The target is a bacterial B12-binding domain-containing protein.

Target sequence: MPERRWRHRKERIMALNKFGFIFTGEGLDPCSDRAVIEKGQFSAIIIGMSNPDGVEKIAQELVQDGVQLIELCGGFGPLWTSRVINAIKNQIPVGSVGYGPESINMMAELFPAT

Starting antibody Fv, with heavy (H:) and light (L:) chains each numbered sequentially: VH: QVQLQESGPGLVKPSETLSLTCTVSGFLVGNNVWHWVRQAPGKGLEWLGVIFINLSTNYNTPFTSRLTISVDTSKNQFSLKLSSVTAADTAVYYCARLALSGKQHWGQGTLVTVSS VL: EIVLTQSPDFQSVTPKEKVTITCRASQSIGHDLHWYQQKPDQSPKLLIKHAWVLVSGIPSRFSGSGSGTDFTLTINSLEAEDAATYYCQQNVNFLETFGQGTKLEIK

Predicted complex (target, then binder):
Amino acid sequence: MPERRWRHRKERIMALNKFGFIFTGEGLDPCSDRAVIEKGQFSAIIIGMSNPDGVEKIAQELVQDGVQLIELCGGFGPLWTSRVINAIKNQIPVGSVGYGPESINMMAELFPAT
Amino acid sequence: QVQLQESGPGLVKPSETLSLTCTVSGFLVGNNVWHWVRQAPGKGLEWLGVIFINLSTNYNTPFTSRLTISVDTSKNQFSLKLSSVTAADTAVYYCARLALSGKQHWGQGTLVTVSS
Amino acid sequence: EIVLTQSPDFQSVTPKEKVTITCRASQSIGHDLHWYQQKPDQSPKLLIKHAWVLVSGIPSRFSGSGSGTDFTLTINSLEAEDAATYYCQQNVNFLETFGQGTKLEIK
């Protein structure tokens, strides 16, 4: 796709400058377990949380902070992605990590089902 | 260095439209979320509204019929229009970037007086 | 609409004393409560976010606590420069409100 066409659409957004990533991990608290990577005009906000409960509020905060793209780790899946999209009224793109068939057995060992 | 500066008429007649502009340096106006907050003399802070990156807006309930917030990317500015003003709209008006993940930025504030 | 009610409206305090300011929300807001300081003729400054997270550069004598509907800002050893008006603020669901303010004065 020509770079010029999508970069000048609407004249409101020139390029990606602020990115948010949310992941899950045992014992993490999304209020305090955060990191920011900044260089020039670009920044990335990385937020850990213990499970997907409450991700809607975190996503709303990221939108208010001017985040332009939210990415979710593979622990969220499409149902949580849909909930995040709804909570932010589809104002910015939201995506989540998926794994191909070559990783499925290894993922099952990392995240065993009961 | 990020700076926000309010500008506009300091005196507005009742029933007319209050119009303010915030000039932004250090950030692209189109890539950020912007707020207007006001403070009547001797009173508390009152949030007026926000404009998001996709240009959607959310306004404080009493202002939904009178308030317009907009962006001008060519001048790197965002603006406030408040229609049908009365003496109750006399206040210091602040433009602001109210991010919680980093440093906030506020204009210095500009007093607008509504008087005949 | 979520209403924030601060207490007290005004407090006169001796330096080095502990100061406590409260904020009550009309409905639960989890920990989406933030504290601002405003000195005369200045723009507001964020002190505490998410009820208890101290903003970088803010002195450690400031702290916050609470969740749900009841929140507290504490200054453990008041200094003369802390004379200001303090506001709580919430930002749930893209709608924001401020408390009415607490003016803090030095005796």
């Amino acid at each position: 796709m020509p770079e010029r066409r999508w970069r000048h659409r609407k004249e409101r957004i020139m390029a990606l400058n602020k990115f948010g990533f949310i992941f899950t991990g045992e014992g993490l608290d999304p209020c305090s377990d955060r990191a920011v990577i900044e260089k020039g005009q670009f920044s990335a906000i990385i937020i850990g949380m213990s499970n997907p409960d409450g991700v809607e509020k975190i996503a709303q905060e990221l939108v208010q902070d001017g985040v332009q793209l939210i990415e979710l780790c593979g622990g969220f899946g499409p149902l949580w992605t849909s909930r995040v999209i709804n909570a932010i009224k589809n104002q910015i793109p939201v995506g989540s990590v998926g794994y191909g068939p070559e990783s499925i057995n290894m993922m099952a060992e990392l995240f065993p089902a009961t | 260095q990020v700076q926000l500066q309010e500008s506009g008429p300091g005196l507005v007649k009742p029933s007319e439209t209050l119009s303010l502009t915030c000039t932004v340096s250090g950030f692209l106006v189109g890539n950020n979320v912007w707020h207007w907050v006001r403070q009547a003399p001797g009173k508390g802070l009152e949030w007026l509204g926000v404009i998001f990156i996709n240009l959607s807006t959310n306004y404080n309930t009493p202002f939904t019929s009178r308030l317009t917030i907009s962006v001008d990317t060519s001048k790197n500015q965002f603006s406030l229009k408040l229609s049908s003003v009365t003496a109750a709209d006399t206040a210091v008006y602040y433009c602001a970037r109210l991010a919680l993940s980093g440093k906030q930025h506020w204009g210095q504030g500009t007093l607008v007086t509504v008087s005949s | 609409e979520i209403v924030l009610t601060q207490s007290p409206d005004f407090q006169s305090v001796t330096p080095k004393e502990k100061v406590t300011i409260t904020c009550r929300a009309s409905q639960s807001i989890g920990h989406d409560l933030h504290w601002y300081q405003q000195k005369p003729d200045q723009s507001p400054k964020l002190l505490i976010k998410h009820a208890w997270v101290l903003v970088s550069g803010i002195p450690s004598r400031f702290s916050g606590s609470g969740s749900g509907t009841d929140f507290t800002l504490t200054i453990n050893s008041l200094e003369a420069e802390d004379a200001a008006t303090y506001y709580c603020q919430q930002n749930v669901n893209f709608l924001e409100t401020f408390g009415q303010g607490t003016k803090l004065e030095i005796k």

All structures and outcomes here are computed predictions for the binding interface, not measurements.

## Mutant 1: L:p.His31Ser

The L:p.His31Ser mutant brought neither gain nor loss in predicted binding. In CDR-L1, L:His31 lay against Cys31 in a target loop, which the shorter serine hardly reached. Meanwhile L:Trp52 settled against that cysteine and H:Leu100 against target Glu61, perhaps making up the difference. The starting design remained the baseline.

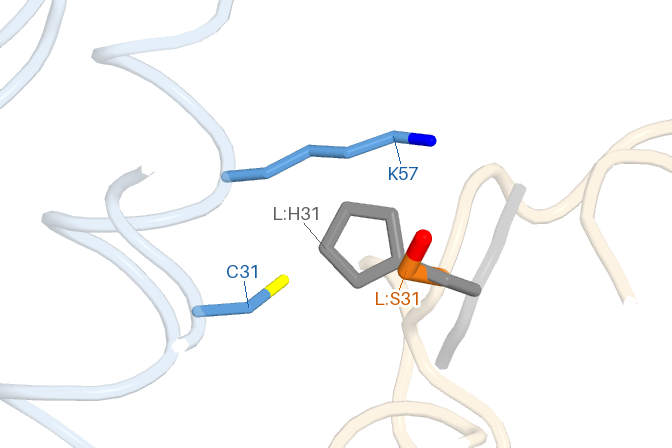
L:p.His31Ser near target Cys31 and Lys57, with the old side chain gray, the new one orange and target residues blue. Dashes in these pictures mark polar contacts in a single prediction; a bond that most other predictions lack is treated as absent in the text.

## Mutant 2: L:p.Trp52Lys

According to the model, L:p.Trp52Lys probably raised affinity. The CDR-L2 tryptophan had no stable partner, whereas lysine formed a salt bridge with Asp29 in a target loop. H:Leu100 and L:His50 also closed onto target Glu61, while L:Asp32 stopped packing against target Lys57. Trading an idle ring for a complementary charge seemed the likeliest source of the gain, and this mutant became the baseline.

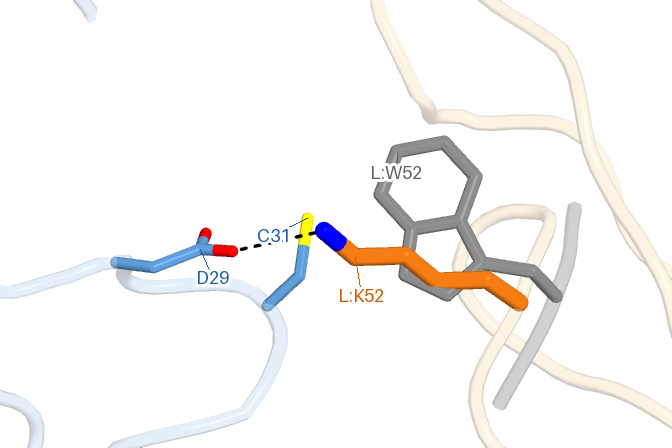
L:p.Trp52Lys with target Asp29 and Cys31.

## Mutant 3: H:p.Val33Thr

H:p.Val33Thr made the antibody a far worse binder in the prediction. In CDR-H1, H:Val33 had rested on Gln64 of a target helix. Threonine is nearly the same shape but swaps a methyl for a hydroxyl, which may be costly to bury. The mutant could not be placed reliably on the target, so that explanation stayed conjecture, and valine was kept.

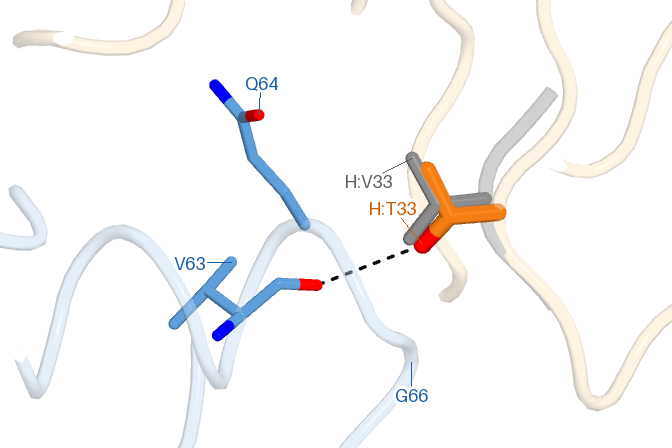
H:p.Val33Thr with target Val63, Gln64 and Gly66.

## Mutant 4: H:p.Val33Ile

Against the baseline, H:p.Val33Ile lost heavily on predicted affinity. Isoleucine preserves valine's hydrophobic, branched character and adds just one carbon, so the loss suggested little spare room beside target Gln64. Again the modelled complex was too uncertain for its contacts to be read, and the baseline stood.

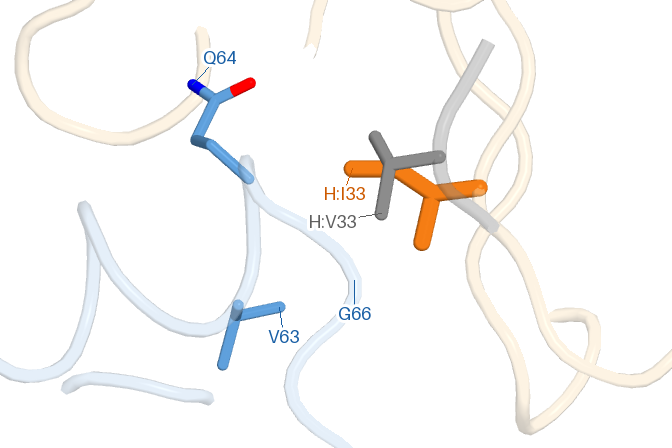
H:p.Val33Ile beside target Val63, Gln64 and Gly66.

## Mutant 5: H:p.Gly102Leu

The calculation suggested that H:p.Gly102Leu made a far more potent binder than the baseline. The CDR-H3 glycine had made no lasting contact, but leucine reached Lys18 and Ile45 on the target's strands. Hydrogen bonds also appeared from H:Asn32 and the H:Asn31 backbone to target Lys18, and from H:Ser101 to target Arg34, although H:Phe52 came off target Gln64.

Leucine probably covered a nonpolar patch formed by the isoleucine and the lysine's aliphatic stem, helping the neighboring loops to seat. The mutation was carried forward.

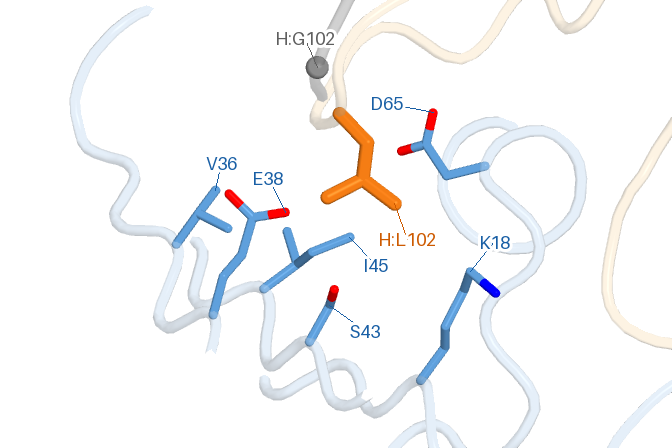
H:p.Gly102Leu among target Lys18, Val36, Glu38, Ser43, Ile45 and Asp65.

## Mutant 6: L:p.His31Trp

Following L:p.His31Trp, the antibody was expected to bind about as tightly as the baseline. The larger ring kept histidine's contact with target Cys31 and spread onto Pro30 and Ile58. However, the hydrogen bonds from L:His50 to target Arg34 and from the L:Asn91 backbone to target Gln64 disappeared, possibly cancelling the extra packing. Histidine stayed.

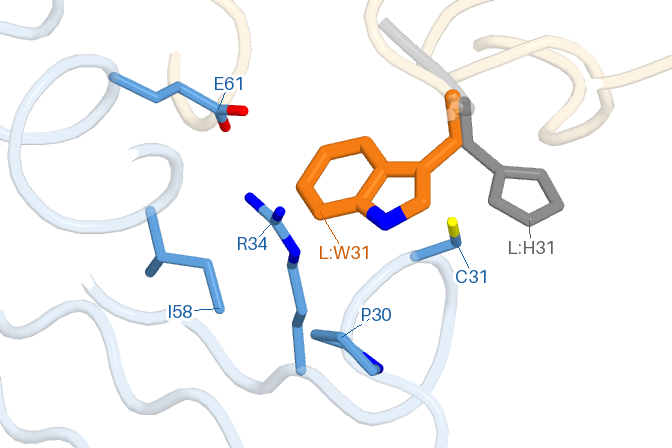
L:p.His31Trp with target Pro30, Cys31, Arg34, Ile58 and Glu61.

## Mutant 7: H:p.Leu100Ile

The H:p.Leu100Ile mutant came out about even in computed binding and was not kept. Both isomers at this CDR-H3 position leaned on target Glu61 and hydrogen-bonded through the backbone to target Asp65, as suits so conservative a swap. L:His50 gained packing against target Arg34, and the salt bridge from L:Asp32 to target Lys57 was lost.

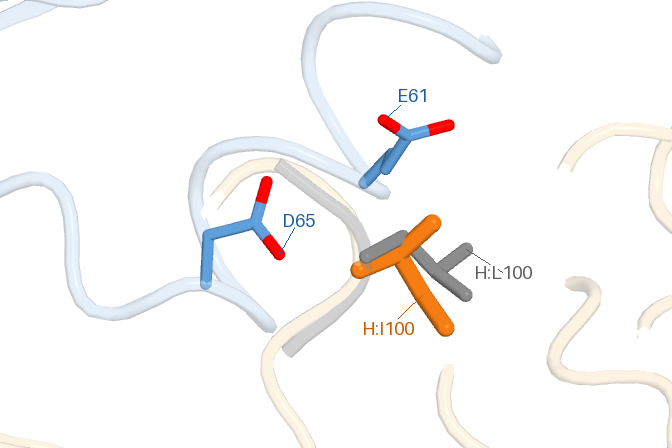
H:p.Leu100Ile with target Glu61 and Asp65.

## Mutant 8: H:p.Ser56Glu

In the model, H:p.Ser56Glu probably left affinity unchanged. This CDR-H2 serine only grazed target Gln91, and glutamate did no more. With no positive partner engaged, the new charge apparently had nothing to offer, and the baseline held.

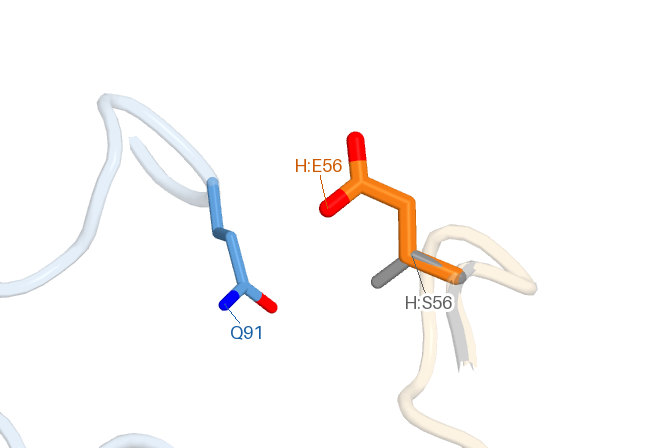
H:p.Ser56Glu near target Gln91.

## Mutant 9: H:p.Leu28Phe

H:p.Leu28Phe made no appreciable difference to predicted binding. The CDR-H1 leucine had sat against Met14 in a target loop, whereas phenylalanine merely brushed that residue and target Arg12. The rigid ring made looser contact without an evident penalty, hinting that this packing mattered little. Leucine was retained.

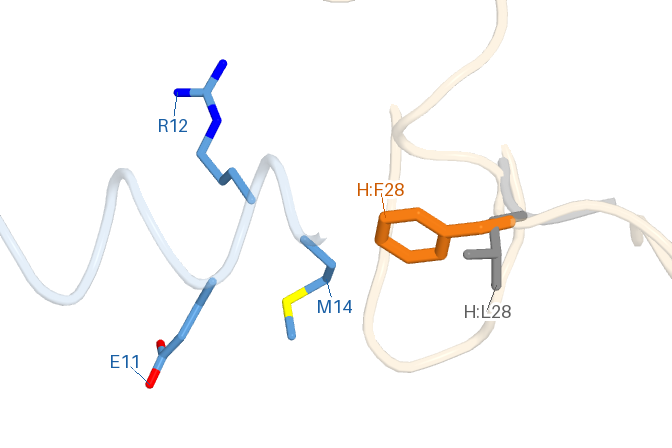
H:p.Leu28Phe with target Glu11, Arg12 and Met14.

## Mutant 10: H:p.Leu28Ser

H:p.Leu28Ser roughly tied with the baseline on computed affinity. The small, polar serine gave up the contact with target Met14, and L:Asp32 lost its salt bridge to target Lys57. Since both a large aromatic and a small hydroxyl were tolerated, the position seemed to bear little load. The baseline was unchanged.

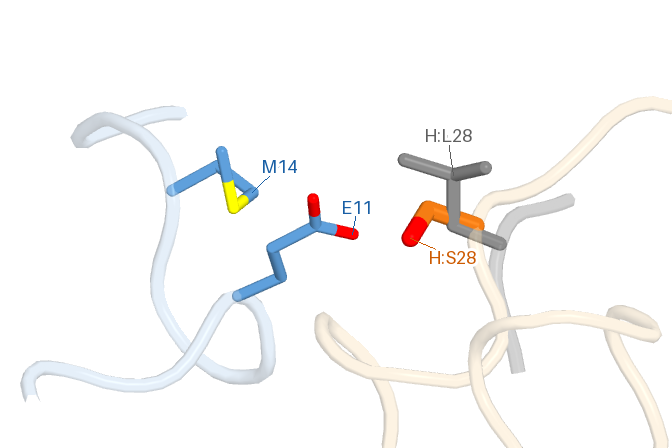
H:p.Leu28Ser near target Glu11 and Met14.

## Mutant 11: H:p.Asn31Phe

With H:p.Asn31Phe, the modelled binder appeared about as potent as the baseline. The CDR-H1 asparagine had touched target Met14 and made a backbone hydrogen bond to target Lys18. Phenylalanine preserved both and added target Ile13. More hydrophobic contact with this stretch apparently bought little, and the mutation was set aside.

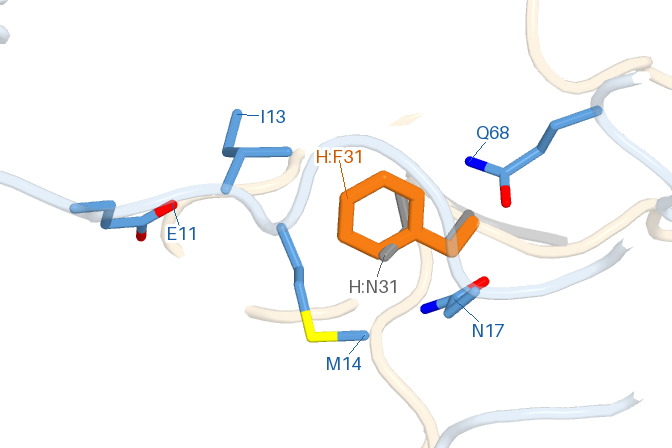
H:p.Asn31Phe among target Glu11, Ile13, Met14, Asn17 and Gln68.

## Mutant 12: H:p.Leu100Lys

After H:p.Leu100Lys, predicted binding was about as tight as before. Lysine kept the backbone hydrogen bond to target Asp65 but lost leucine's packing on target Glu61, and formed a salt bridge with neither acid. Elsewhere, the H:Gly26 backbone bonded to target Gln41, L:Asn91 packed against target Gln64, and L:Asp32 parted from target Lys57. Nearby acids did not guarantee an ion pair, and leucine stayed.

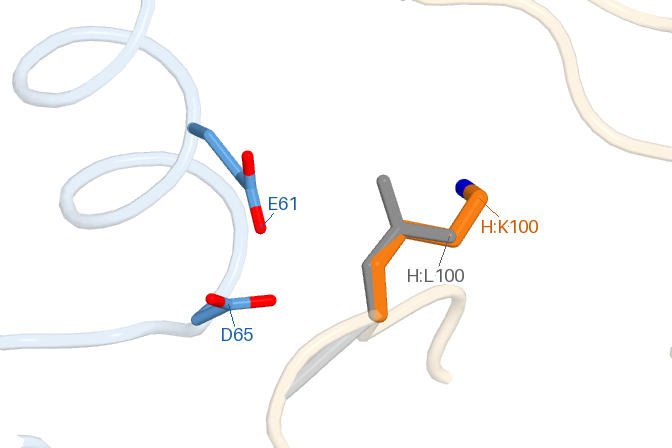
H:p.Leu100Lys beside target Glu61 and Asp65.

## Mutant 13: H:p.Val33Leu

The H:p.Val33Leu mutant was dropped, as it was predicted to bind worse. Leucine touched target Val63 as well as valine's partner, Gln64. H:Asn31 gained packing on target Asn17 and a hydrogen bond to the target Met14 backbone, and the H:Gly26 backbone bonded to target Gln41.

The salt bridge from L:Asp32 to target Lys57 broke, but neutral mutants had lost it too, so the contacts did not explain the decline. Leucine may simply have fitted the site less well than valine.

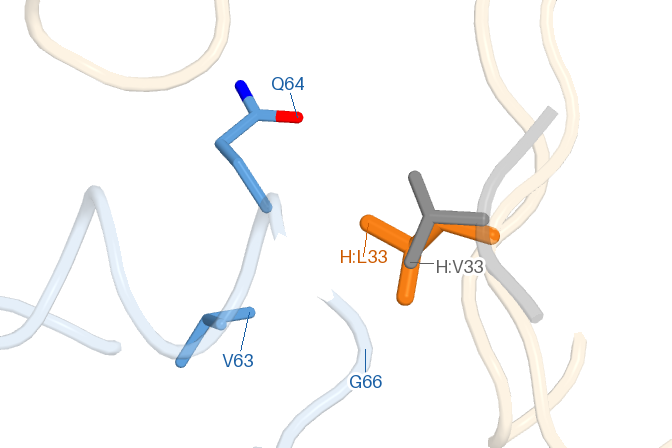
H:p.Val33Leu with target Val63, Gln64 and Gly66.

## Mutant 14: H:p.Asn31Met

By the model's estimate, H:p.Asn31Met probably did not alter affinity. Methionine retained the contact with target Met14 and reached target Asn17, while L:Asp32 again let go of target Lys57. The backbone hydrogen bond to target Lys18 survived, which may be why such different side chains served equally here. Asparagine remained.

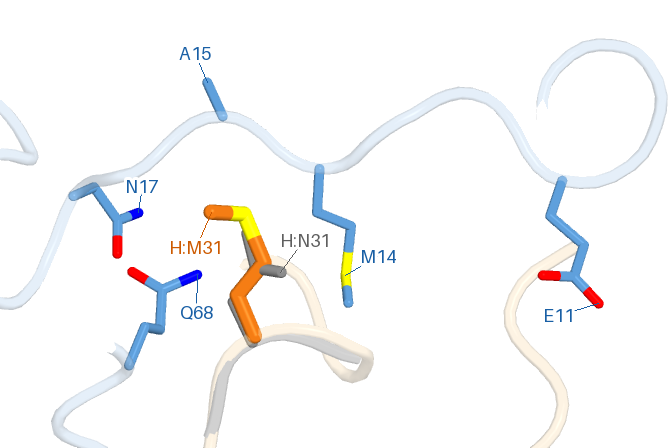
H:p.Asn31Met among target Glu11, Met14, Ala15, Asn17 and Gln68.

## Mutant 15: H:p.Ser56Asn

H:p.Ser56Asn left the antibody binding much the same in the prediction. Asparagine lost even serine's glancing contact with target Gln91, and the L:Asp32 salt bridge to target Lys57 was absent. Like the glutamate result, this pointed to a peripheral position, and serine was kept.

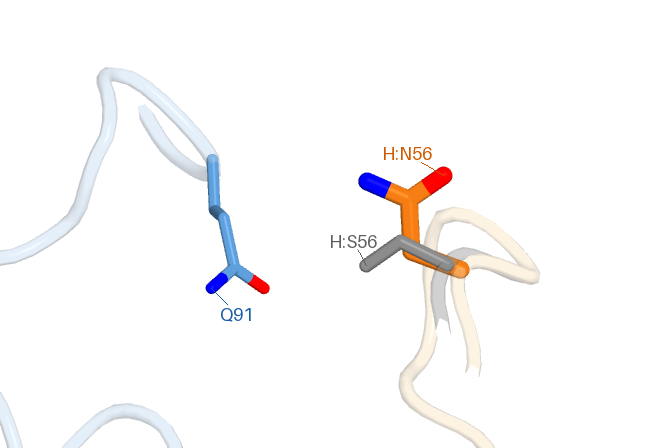
H:p.Ser56Asn near target Gln91.

## Mutant 16: L:p.Glu96Thr

Against the baseline, L:p.Glu96Thr won on predicted affinity. The CDR-L3 glutamate had only skimmed target Gln64, and threonine had no persistent target contact, so no new interaction accounted for the gain. One possibility was relief from holding an unpaired carboxylate near a target helix that carries Glu61 and Asp65. This mutant became the baseline.

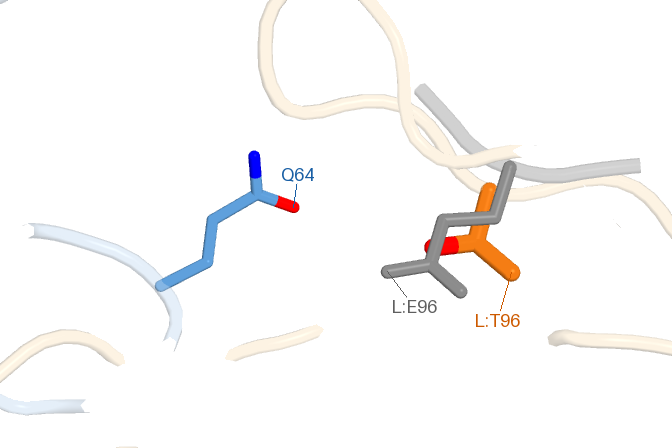
L:p.Glu96Thr near target Gln64.

## Mutant 17: L:p.His31Ile

L:p.His31Ile appeared to render the modelled binder less potent than the baseline. Isoleucine still lay against target Cys31, but L:Lys52 came off that cysteine and L:Val53 off target Ser32. H:Asn31 gained contact with target Asn17, and L:Asp32 no longer sat close to the like charge of target Glu61.

Because serine and tryptophan had been tolerated on earlier baselines, size alone was an unlikely cause. Isoleucine's branching near the backbone may have disturbed how CDR-L2 met the target loop. Histidine was retained.

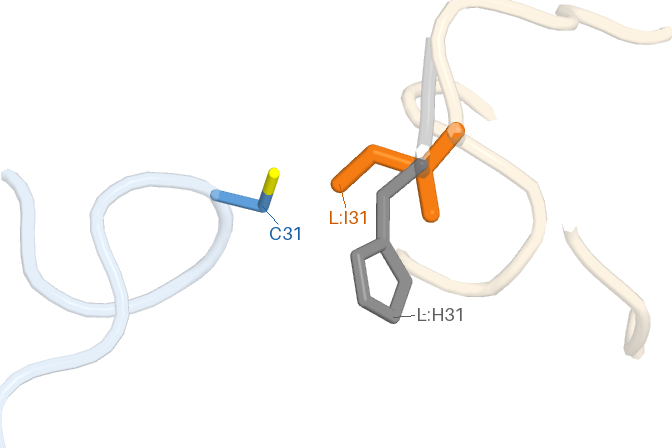
L:p.His31Ile with target Cys31.

## Mutant 18: H:p.Gly26Arg

Following H:p.Gly26Arg, the antibody was expected to hold the target about as tightly as the baseline did. Glycine at this edge of CDR-H1 scarcely met target Gln41, and arginine, for all its reach and charge, found no firmer partner. The mutation was not adopted.

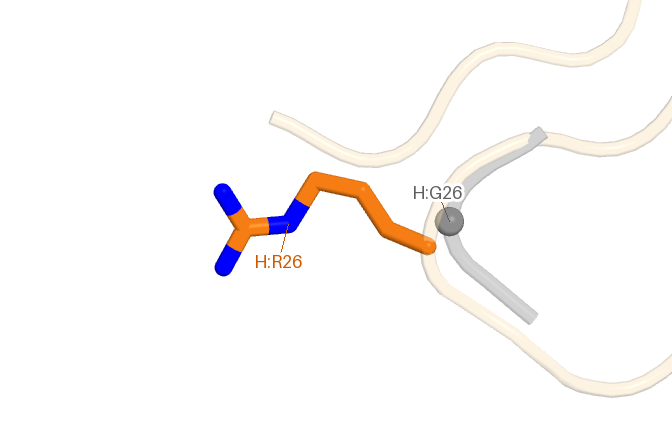
H:p.Gly26Arg, with no target residue close enough to be drawn.

## The best-ranked design

The best design combined L:p.Trp52Lys + H:p.Gly102Leu + L:p.Glu96Thr. It ranked far above the start in predicted binding, and its interface was modelled with confidence.

Final sequence: VH: QVQLQESGPGLVKPSETLSLTCTVSGFLVGNNVWHWVRQAPGKGLEWLGVIFINLSTNYNTPFTSRLTISVDTSKNQFSLKLSSVTAADTAVYYCARLALSLKQHWGQGTLVTVSS VL: EIVLTQSPDFQSVTPKEKVTITCRASQSIGHDLHWYQQKPDQSPKLLIKHAKVLVSGIPSRFSGSGSGTDFTLTINSLEAEDAATYYCQQNVNFLTTFGQGTKLEIK

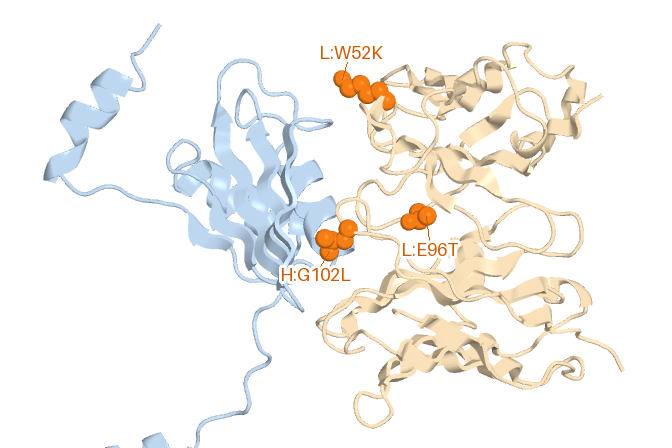
The whole final complex, with the target pale blue, the binder pale orange and side chains that differ from the start as orange spheres.

## What the predictions favor

The predictions favor a binder that grips the target helix from Gln60 to Asp65 and reaches the neighboring strands and loop. On the helix, H:Phe52 and L:Phe94 supplied aromatic packing around target Val63 and Gln64, while H:Ser101 and the H:Leu100 backbone hydrogen-bonded to target Asp65. L:His50, L:Asn91 and L:Asn93 bonded to target Glu61, Gln64 and Gln60, respectively. Of these binder residues only H:Leu100 was varied, so the case for the others rests on contacts alone.

The clearest preferences are for a compact, nonpolar valine at H:33, a hydrophobic leucine at H:102 against target Lys18, Ser43 and Ile45, and a positive lysine at L:52 to meet target Asp29. At L:96, neutral threonine is favored over glutamate.

The predictions argue against added bulk or polarity at H:33, and against isoleucine at L:31. The substitutions tried at H:26, H:28, H:31, H:56 and H:100 offered no advantage, so extra hydrophobic contact near target Met14, or a new charge without a partner, is not expected to strengthen binding.